At the centre of this binding site, on a helix of the target, sits a phenylalanine whose flat aromatic ring is touched by more of the binder than any other residue. The target is an ANTAR domain-containing protein from Micrococcaceae, and the binder is a 67-residue minibinder.

Target sequence: MVTRADALQYELGQGPCLTAWAMEETVIVRDVETDPRWPDWTDAVKGMPIHAVVSTPLIAEQECIGALKIYSDRAGAFDEDEARVLELFAAPAATLLANIQASEAPHRISEALAESLHSRDLVNRACGILMQRHSLTVDMALAELMRRARQQNSTLGQISADLVAGIPAALD

Starting binder sequence, the first reference: PSLDLYVELRRISDDDDDLIEVILYFPKSLASEELLDELRKIGERGARSYEEEQDGDVVRVRFIFPV

Computed backbone of the complex, before any changes:
């Protein structure tokens, strides 16, 4: 979902991240539905859970090499305080991007991160299953998944994937 | 190609103050000492708390900032 919203900015040639990159300034979108700056992008993301955006440029060696962004499903979620905090992370994000660009495998971070995001999604879904089945709090469900991963000498992601797919784990 | 650093940022409430939580995820293979040092300095300079942990092949770093 977020990946699609990002791709739409490049396809349409407009959006908060492109503006932050081009202007080398942090962009705050308090309410996507009412912000008039990118009508084509705003229309294209209608119906997605994207209602606020903050994007900050990544400056390395006095050159803008990209933009760091976050989305929220709540209008008004971001103001100048969130923007100020996000700006603190522009330097480490630029360092990471510069290191990736020097790599012989420039797509490796995108693939590794996509796998990690899928694992995190599976963990959250598995926690939900355990919370419902065993009347656990979210903290207790996560602790149970970690216990199972340790006991089965497996990863948290694999245990979660099996649970979501309905594959019986080696539990009781 | 764009940077695919995953960042979660949200406002949370404490009884005394509003706080901002930042969680970063990135691959362990890219967790250079330079990157970790930069993140730790951010934690030392302005965060109320800083947590760094590994979840499989992913490093997860969590900051809490006062507003």
């Amino acid at each position: 979902m977020v990946t699609r919203a990002d791709a739409l900015q490049y396809e349409l040639g407009q959006g908060p991240c492109l503006t932050a990159w081009a202007m080398e300034e942090t962009v705050i979108v308090r309410d996507v539905e009412t912000d008039p700056r990118w009508p084509d992008w705003t229309d294209a993301v209608k119906g997605m859970p994207i209602h606020a955006v903050v994007s900050t440029p990544l400056i390395a060696e006095q050159e803008c090499i990209g933009a760091l962004k976050i989305y929220s499903d709540r209008a008004g979620a971001f103001d100048e305080d969130e923007a100020r905090v996000l700006e603190l992370f522009a330097a480490p994000a630029a360092t990471l991007l510069a290191n990736i660009q020097a790599s012989e495998a420039p797509h490796r971070i995108s693939e590794a991160l996509a796998e990690s995001l899928h694992s995190r999604d599976l963990v959250n879904r598995a926690c939900g299953i355990l919370m419902q089945r065993h009347s656990l709090t979210v903290d207790m469900a996560l602790a149970e998944l970690m216990r199972r991963a340790r006991q089965q000498n497996s990863t948290l992601g694999q245990i979660s994937a099996d649970l979501v797919a309905g594959i019986p784990a080696a539990l009781d | 190609p764009s940077l695919d650093l995953y960042v979660e940022l949200r406002r949370i409430s404490d009884d005394d103050d509003d706080l901002i939580e930042v969680i970063l995820y990135f691959p362990k293979s890219l967790a250079s000492e330079e990157l970790l040092d930069e993140l730790r300095k951010i934690g030392e300079r302005g965060a109320r708390s800083y947590e760094e942990e590994q979840d499989g092949d992913v490093v997860r770093v969590r900051f809490i900032f006062p507003v």

That phenylalanine is target Phe89. In the starting model, binder residues Val22, Leu24, Leu39, Ile42, Phe63 and Phe65 all pack against it. To one side lies an acidic patch, target Asp79, Asp81 and Glu82, which binder Arg11 meets with salt bridges. To the other lies a greasy stretch of helix, target Ala93, Leu96, Leu97 and Ile100, covered by binder Leu3 and Leu30 among others. Structures and outcomes alike are computed, not measured: each replacement's effect is inferred from how a structure prediction model scores the interface. Each variant starts from the current reference and replaces it only if it ranks higher.

## Variant 1: positions 39, 46 and 63

Three replacements enter together: leucine 39 to phenylalanine and glycine 46 to histidine, both on helix 1, and phenylalanine 63 to tyrosine on strand 4. The variant ranks higher and becomes the reference. Binder Phe39 keeps Leu39's contacts with target Phe89 and Pro92, His46 gains one with target Leu88 where glycine had none, and Tyr63 stays against Phe89. A plausible reason is the added aromatic surface beside Phe89, though the three effects cannot be separated.

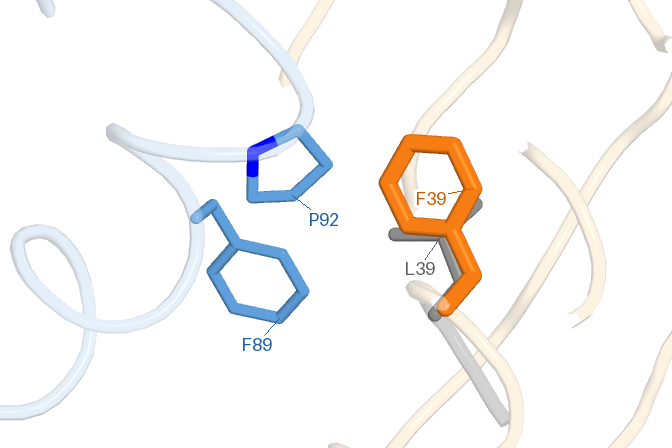
Leucine 39 to phenylalanine near target Phe89 and Pro92, with the old side chain gray, the new one orange and the target's residues blue. Throughout, dashed lines are the polar contacts of just the one model drawn; the text counts only contacts that most of the models share.

## Variant 2: positions 11, 30 and 66

Here arginine 11 on strand 1 goes to histidine, leucine 30 in a loop to valine, and proline 66 on strand 4 to aspartate. Predicted affinity decreases, so the reference stays. Arg11 had salt bridges to target Asp79, Asp81 and Glu82; His11 keeps only a hydrogen bond to Glu82. Val30 still packs on target Leu96 and Ile100, and position 66 loses only a slight touch on Arg84. The likeliest cost is the lost positive charge facing three acids.

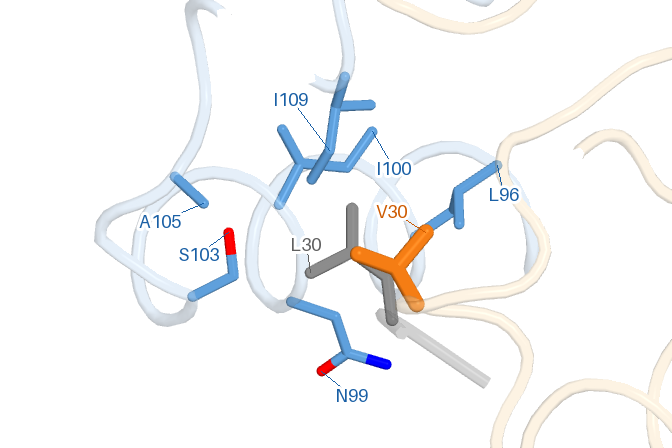
Leucine 30 to valine, with target Leu96, Asn99, Ile100, Ser103, Ala105 and Ile109.

## Variant 3: positions 4 and 26

Aspartate 4, in the first loop, goes to asparagine, and phenylalanine 26, on strand 2, to alanine. The variant ranks far lower and is dropped. Neither original side chain does much at the interface: Asp4 has no steady contact, and Phe26 only grazes target Leu96. Yet the whole binder shifts in the model, and Ile42 loses target Pro92. The direct contacts do not explain so large a drop.

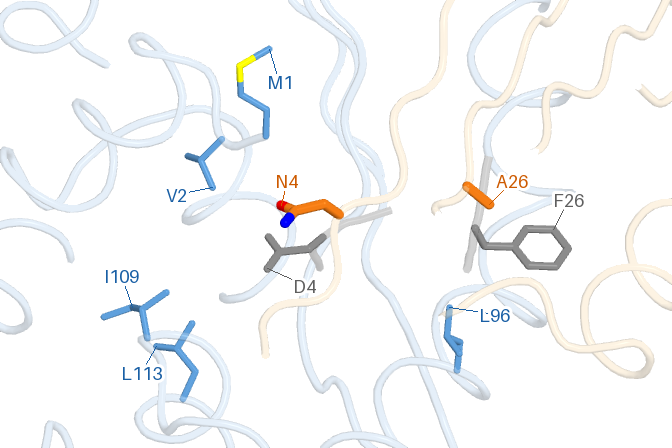
Aspartate 4 to asparagine and phenylalanine 26 to alanine, with target Met1, Val2, Leu96, Ile109 and Leu113.

## Variant 4: positions 2, 3 and 24

Serine 2 to glutamine and leucine 3 to serine change the first loop, while leucine 24 to asparagine changes strand 2. The modelled interaction gets much weaker, and the reference is kept. Leu3 had packed on target Ala93 and Leu97; Ser3 holds neither. Asn24 still lies against Phe89, but as a polar group on an aromatic ring. Swapping greasy side chains for polar ones on a greasy surface probably contributes.

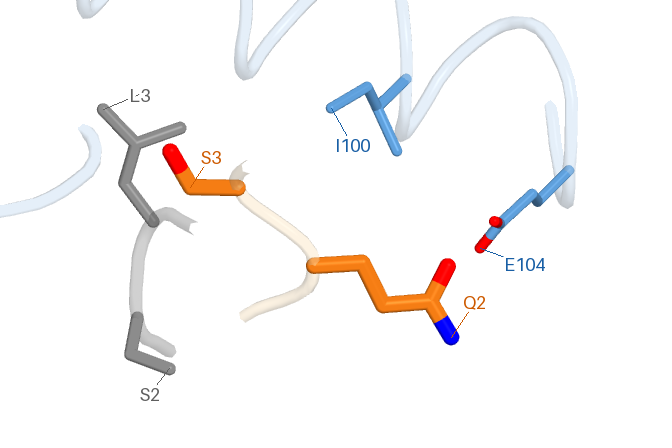
Leucine 3 to serine and serine 2 to glutamine, with target Ile100 and Glu104 and the old binder laid onto the new pose.

## Variant 5: positions 6 and 24

Tyrosine 6, in the first loop, goes to glutamate, and leucine 24 on strand 2 to phenylalanine. This variant is predicted to bind more tightly and becomes the new reference. Position 6 has no steady target contact before or after. Phe24 keeps target Phe89 and adds Ala93, so a larger aromatic side chain may account for some of the gain, but glutamate 6 arrives with it and its share is unknown.

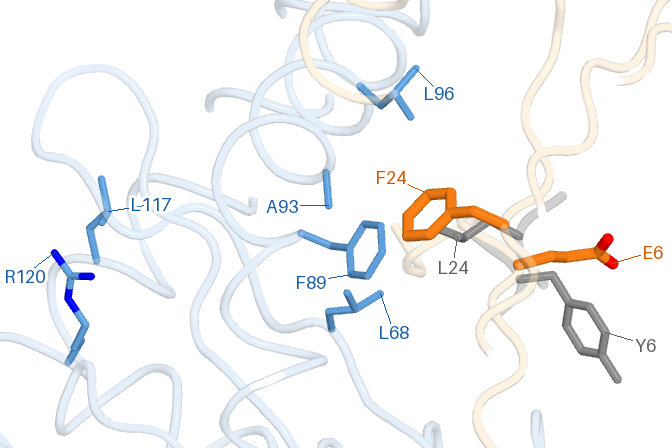
Leucine 24 to phenylalanine and tyrosine 6 to glutamate, with target Leu68, Phe89, Ala93, Leu96, Leu117 and Arg120.

## Variant 6: positions 32, 38 and 66

The replacements are serine 32 to threonine in a loop, glutamate 38 to glutamine on helix 1, and proline 66 to aspartate on strand 4. The ranking is essentially unchanged, and the reference stays. Gln38 packs on target Pro92 and hydrogen-bonds to Thr95, where Glu38 only brushed Pro92. Thr32 and Asp66 make only slight touches. The extra contacts bring no visible net benefit, a reminder that counting contacts is not enough.

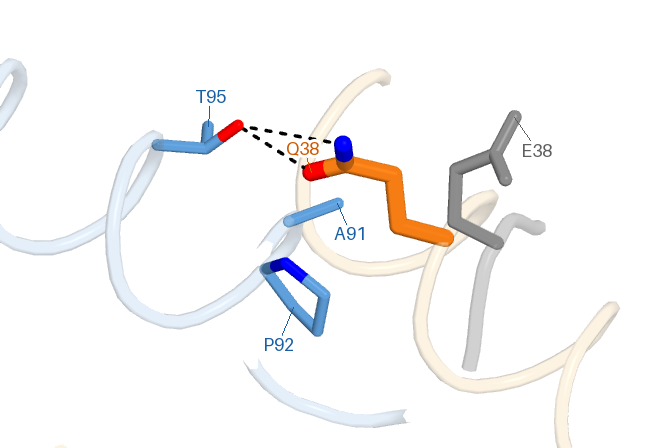
Glutamate 38 to glutamine, with target Ala91, Pro92 and Thr95.

## Variant 7: positions 24, 35 and 38

Phenylalanine 24 goes to valine on strand 2; on helix 1, leucine 35 goes to valine and glutamate 38 to glutamine. Predicted binding is about level with the reference, which is kept. Val24 holds target Phe89 but loses Ala93, Val35 holds Thr95 and Leu96 but loses Pro92, and Gln38 again gains Pro92 and a hydrogen bond to Thr95. Small losses and gains may offset one another.

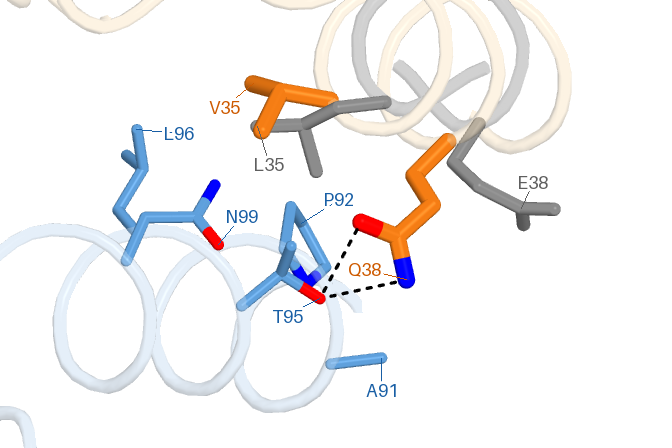
Leucine 35 to valine and glutamate 38 to glutamine, with target Ala91, Pro92, Thr95, Leu96 and Asn99.

## Variant 8: positions 3, 20 and 42

Three greasy residues give way to greasy ones: leucine 3 to valine in the first loop, isoleucine 20 to leucine on strand 2, and isoleucine 42 to valine on helix 1. The variant ranks lower, and the reference stands. Leu20 keeps target Asp81, Glu82 and Val85. Val42 keeps Leu88 and Phe89 but loses Pro92, while nearby Leu5 and Leu9 also lose contacts. Less greasy contact overall is a reasonable, unproven explanation.

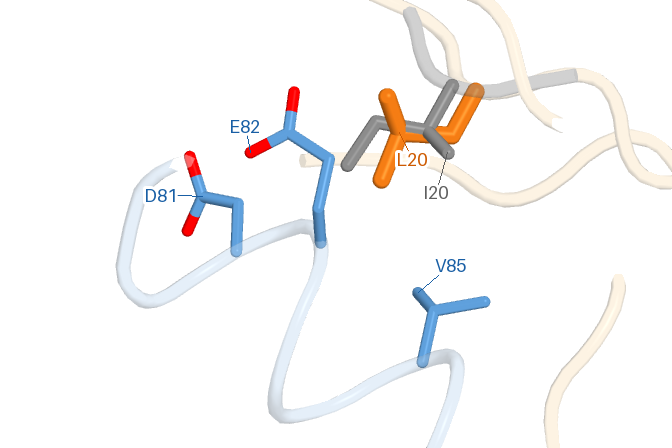
Isoleucine 20 to leucine, with target Asp81, Glu82 and Val85.

## Variant 9: positions 4, 9 and 67

Aspartate 4 goes to tyrosine in the first loop, leucine 9 to lysine on strand 1, and valine 67 to histidine at the chain's end. Predicted affinity decreases sharply, and the variant is discarded. Lys9 forms salt bridges with target Asp79 and Glu82 but gives up Leu9's greasy contacts with Ile70, Phe78 and Leu86. The pose shifts, and Arg11 loses all three of its salt bridges. The new charge seems a poor trade for what disappears.

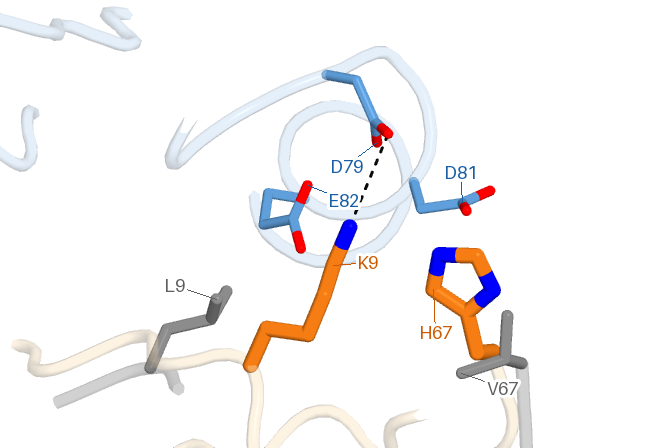
Leucine 9 to lysine and valine 67 to histidine, with target Asp79, Asp81 and Glu82 and the old binder laid onto the new pose.

## Variant 10: positions 4, 35 and 42

Aspartate 4 goes to proline in the first loop, and on helix 1 leucine 35 and isoleucine 42 both go to valine. The modelled interaction gets stronger, and this variant takes over as the reference. Pro4 packs on target Ile100, where Asp4 had no steady contact. Val42 keeps Leu88, Phe89 and Pro92; Val35 keeps only Leu96. Pro1 also gains Ile65 and a backbone hydrogen bond with Ala67. Replacing a charge with a greasy side chain near Ile100 may help, but the three replacements are not isolated.

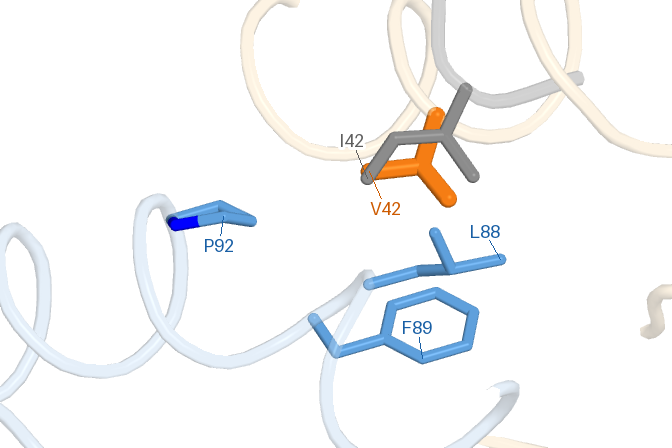
Isoleucine 42 to valine, with target Leu88, Phe89 and Pro92.

## Variant 11: positions 9, 25 and 55

Leucine 9 goes to isoleucine on strand 1, tyrosine 25 to phenylalanine on strand 2, and aspartate 55 to glutamate on strand 3. Predicted binding is weaker, and the reference remains. Positions 25 and 55 have no steady target contact either way. Ile9 keeps target Ile70, Phe78 and Glu82 but loses Leu86, so the different shape of an equally greasy side chain may matter.

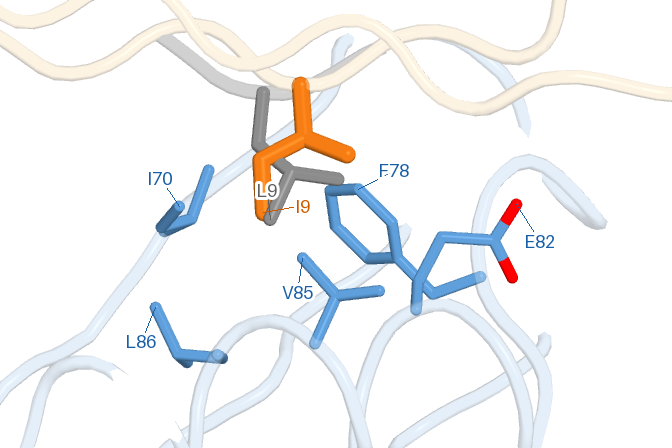
Leucine 9 to isoleucine, with target Ile70, Phe78, Glu82, Val85 and Leu86.

## Variant 12: positions 26 and 30

Phenylalanine 26 on strand 2 goes to threonine, and leucine 30 in the following loop to phenylalanine. The variant ranks far lower and goes no further. Thr26 grazes target Leu96 just as Phe26 did, and Phe30 even adds Leu96 to its contact with Ile100. Pro1 and Leu3, however, lose contacts. The changed side chains' own contacts do not explain the result.

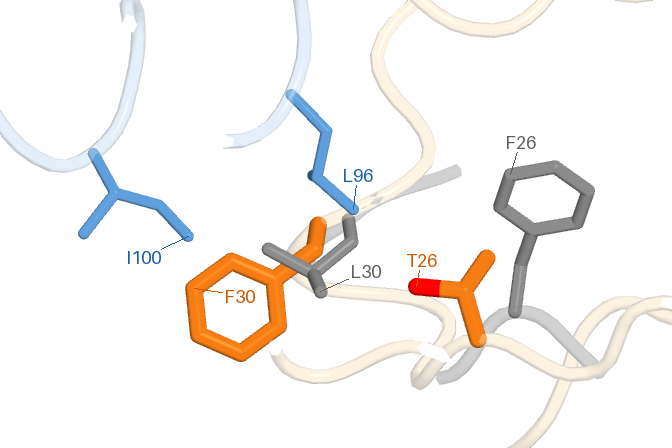
Leucine 30 to phenylalanine and phenylalanine 26 to threonine, with target Leu96 and Ile100.

## Variant 13: positions 9, 24 and 38

Leucine 9 to isoleucine returns, now with phenylalanine 24 to valine and glutamate 38 to glutamine. The variant is predicted to bind more weakly, leaving the reference in place. Ile9 loses target Phe78 this time, Val24 stays on Phe89, and Gln38 gains Thr95. The first loop loses Pro1's contacts with Ile65 and Ala67. Position 9 is a reasonable suspect, since the other two replacements appear together in an earlier variant that ranks level.

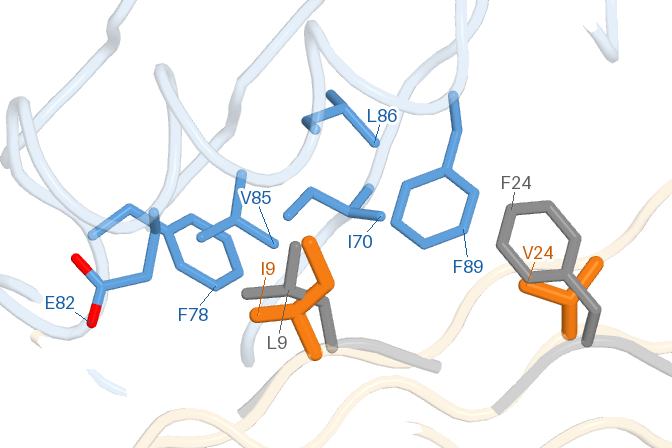
Leucine 9 to isoleucine and phenylalanine 24 to valine, with target Ile70, Phe78, Glu82, Val85, Leu86 and Phe89.

## Variant 14: positions 7, 8 and 52

Valine 7 goes to isoleucine and glutamate 8 to arginine on strand 1, with glutamate 52 to methionine on strand 3. Predicted affinity falls a long way, and the reference holds. Ile7 keeps target Ile70 and adds Leu68; positions 8 and 52 have no steady target contact. Pro1 and Leu3 lose contacts nearby, but nothing at the replaced positions accounts for the fall.

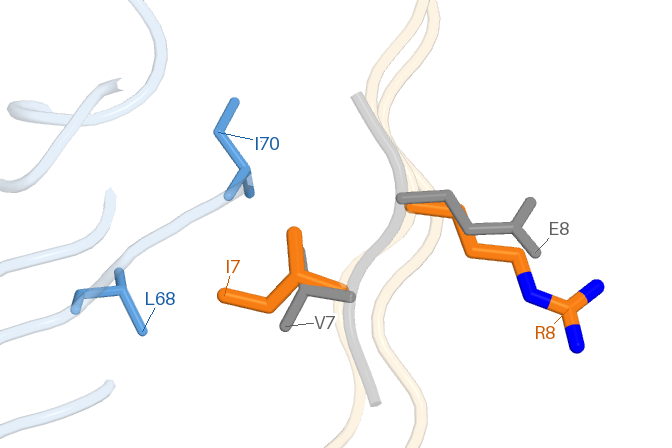
Valine 7 to isoleucine and glutamate 8 to arginine, with target Leu68 and Ile70.

## Variant 15: positions 11, 22 and 67

Arginine 11 goes to phenylalanine on strand 1, valine 22 to methionine on strand 2, and valine 67 to threonine at the chain's end. The modelled interaction is far weaker, and the variant is set aside. Phe11 packs on target Ala77, Phe78 and Glu82 but cannot form Arg11's salt bridges. Met22 keeps Phe89 and adds Val85, and Thr67 keeps Asp81. Leaving the acidic patch without a positive partner is a likely part of the cost.

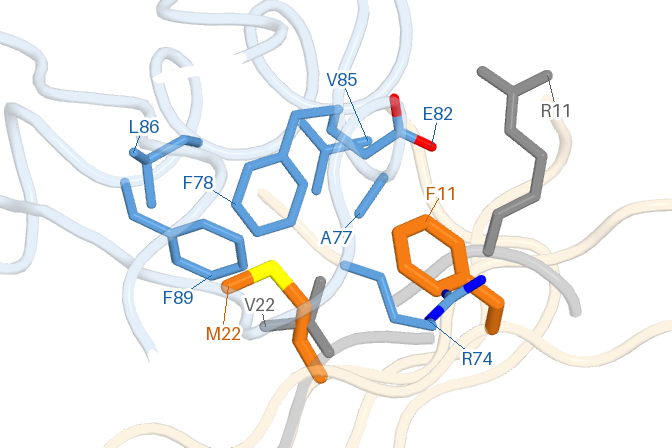
Arginine 11 to phenylalanine and valine 22 to methionine, with target Arg74, Ala77, Phe78, Glu82, Val85, Leu86 and Phe89.

## Variant 16: positions 4, 9 and 20

Proline 4 goes to valine in the first loop, leucine 9 to isoleucine on strand 1, and isoleucine 20 to glutamine on strand 2. The variant ranks far below the reference, which stays. Val4 loses target Ile100, Ile9 retains only Ile70, and Gln20 swaps packing on Asp81, Glu82 and Val85 for a hydrogen bond to Glu82. The broad loss of greasy contact plausibly explains much of the drop.

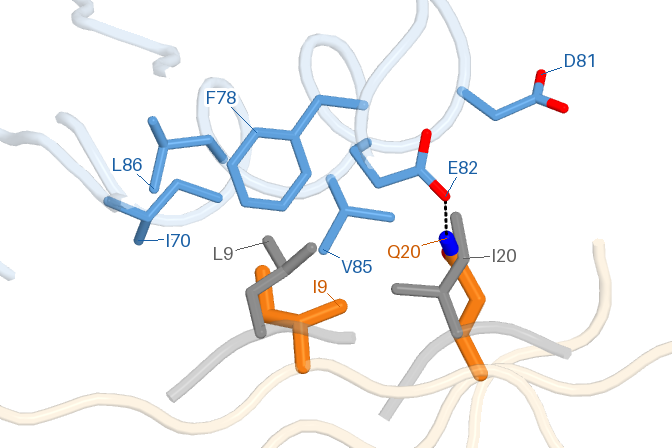
Leucine 9 to isoleucine and isoleucine 20 to glutamine, with target Ile70, Phe78, Asp81, Glu82, Val85 and Leu86.

## The best design and what the target wants

The overall best is the variant that changes positions 4, 35 and 42, built on the two earlier gains. It ranks far above the starting design.

Final binder sequence: PSLPLEVELRRISDDDDDLIEVIFYFPKSLASEEVLDEFRKVGERHARSYEEEQDGDVVRVRYIFPV

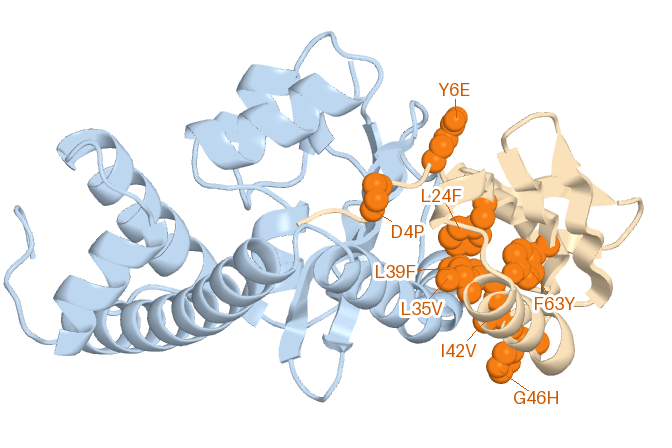
The whole final complex, with the target pale blue, the binder pale orange and the side chains that differ from the start as orange spheres.

Around target Phe89, the predictions favor a greasy, partly aromatic cluster: binder Val22, Phe24, Phe39, Val42, Tyr63 and Phe65. Phenylalanine 24 arrives in a gain, but valine there can rank level, so its advantage is unsettled. Valine 42 appears in both a loss and a gain, so its effect depends on its company.

Facing target Asp79, Asp81 and Glu82, they favor arginine at 11; histidine and phenylalanine both come with losses. Beside it, leucine 9 is best left alone: lysine and isoleucine accompany a lower rank every time. Isoleucine 20 also looks worth keeping, with glutamine in a larger loss than leucine.

Along target Ala93, Leu96, Leu97 and Ile100, they favor greasy residues: leucine at 3 and 30, and proline at 4. Polar serine at 3 is the replacement to avoid most. Phenylalanine 26 touches the target little, yet both smaller replacements come with large drops. Since nearly every replacement here has company, these are leads to test one at a time, not settled rules.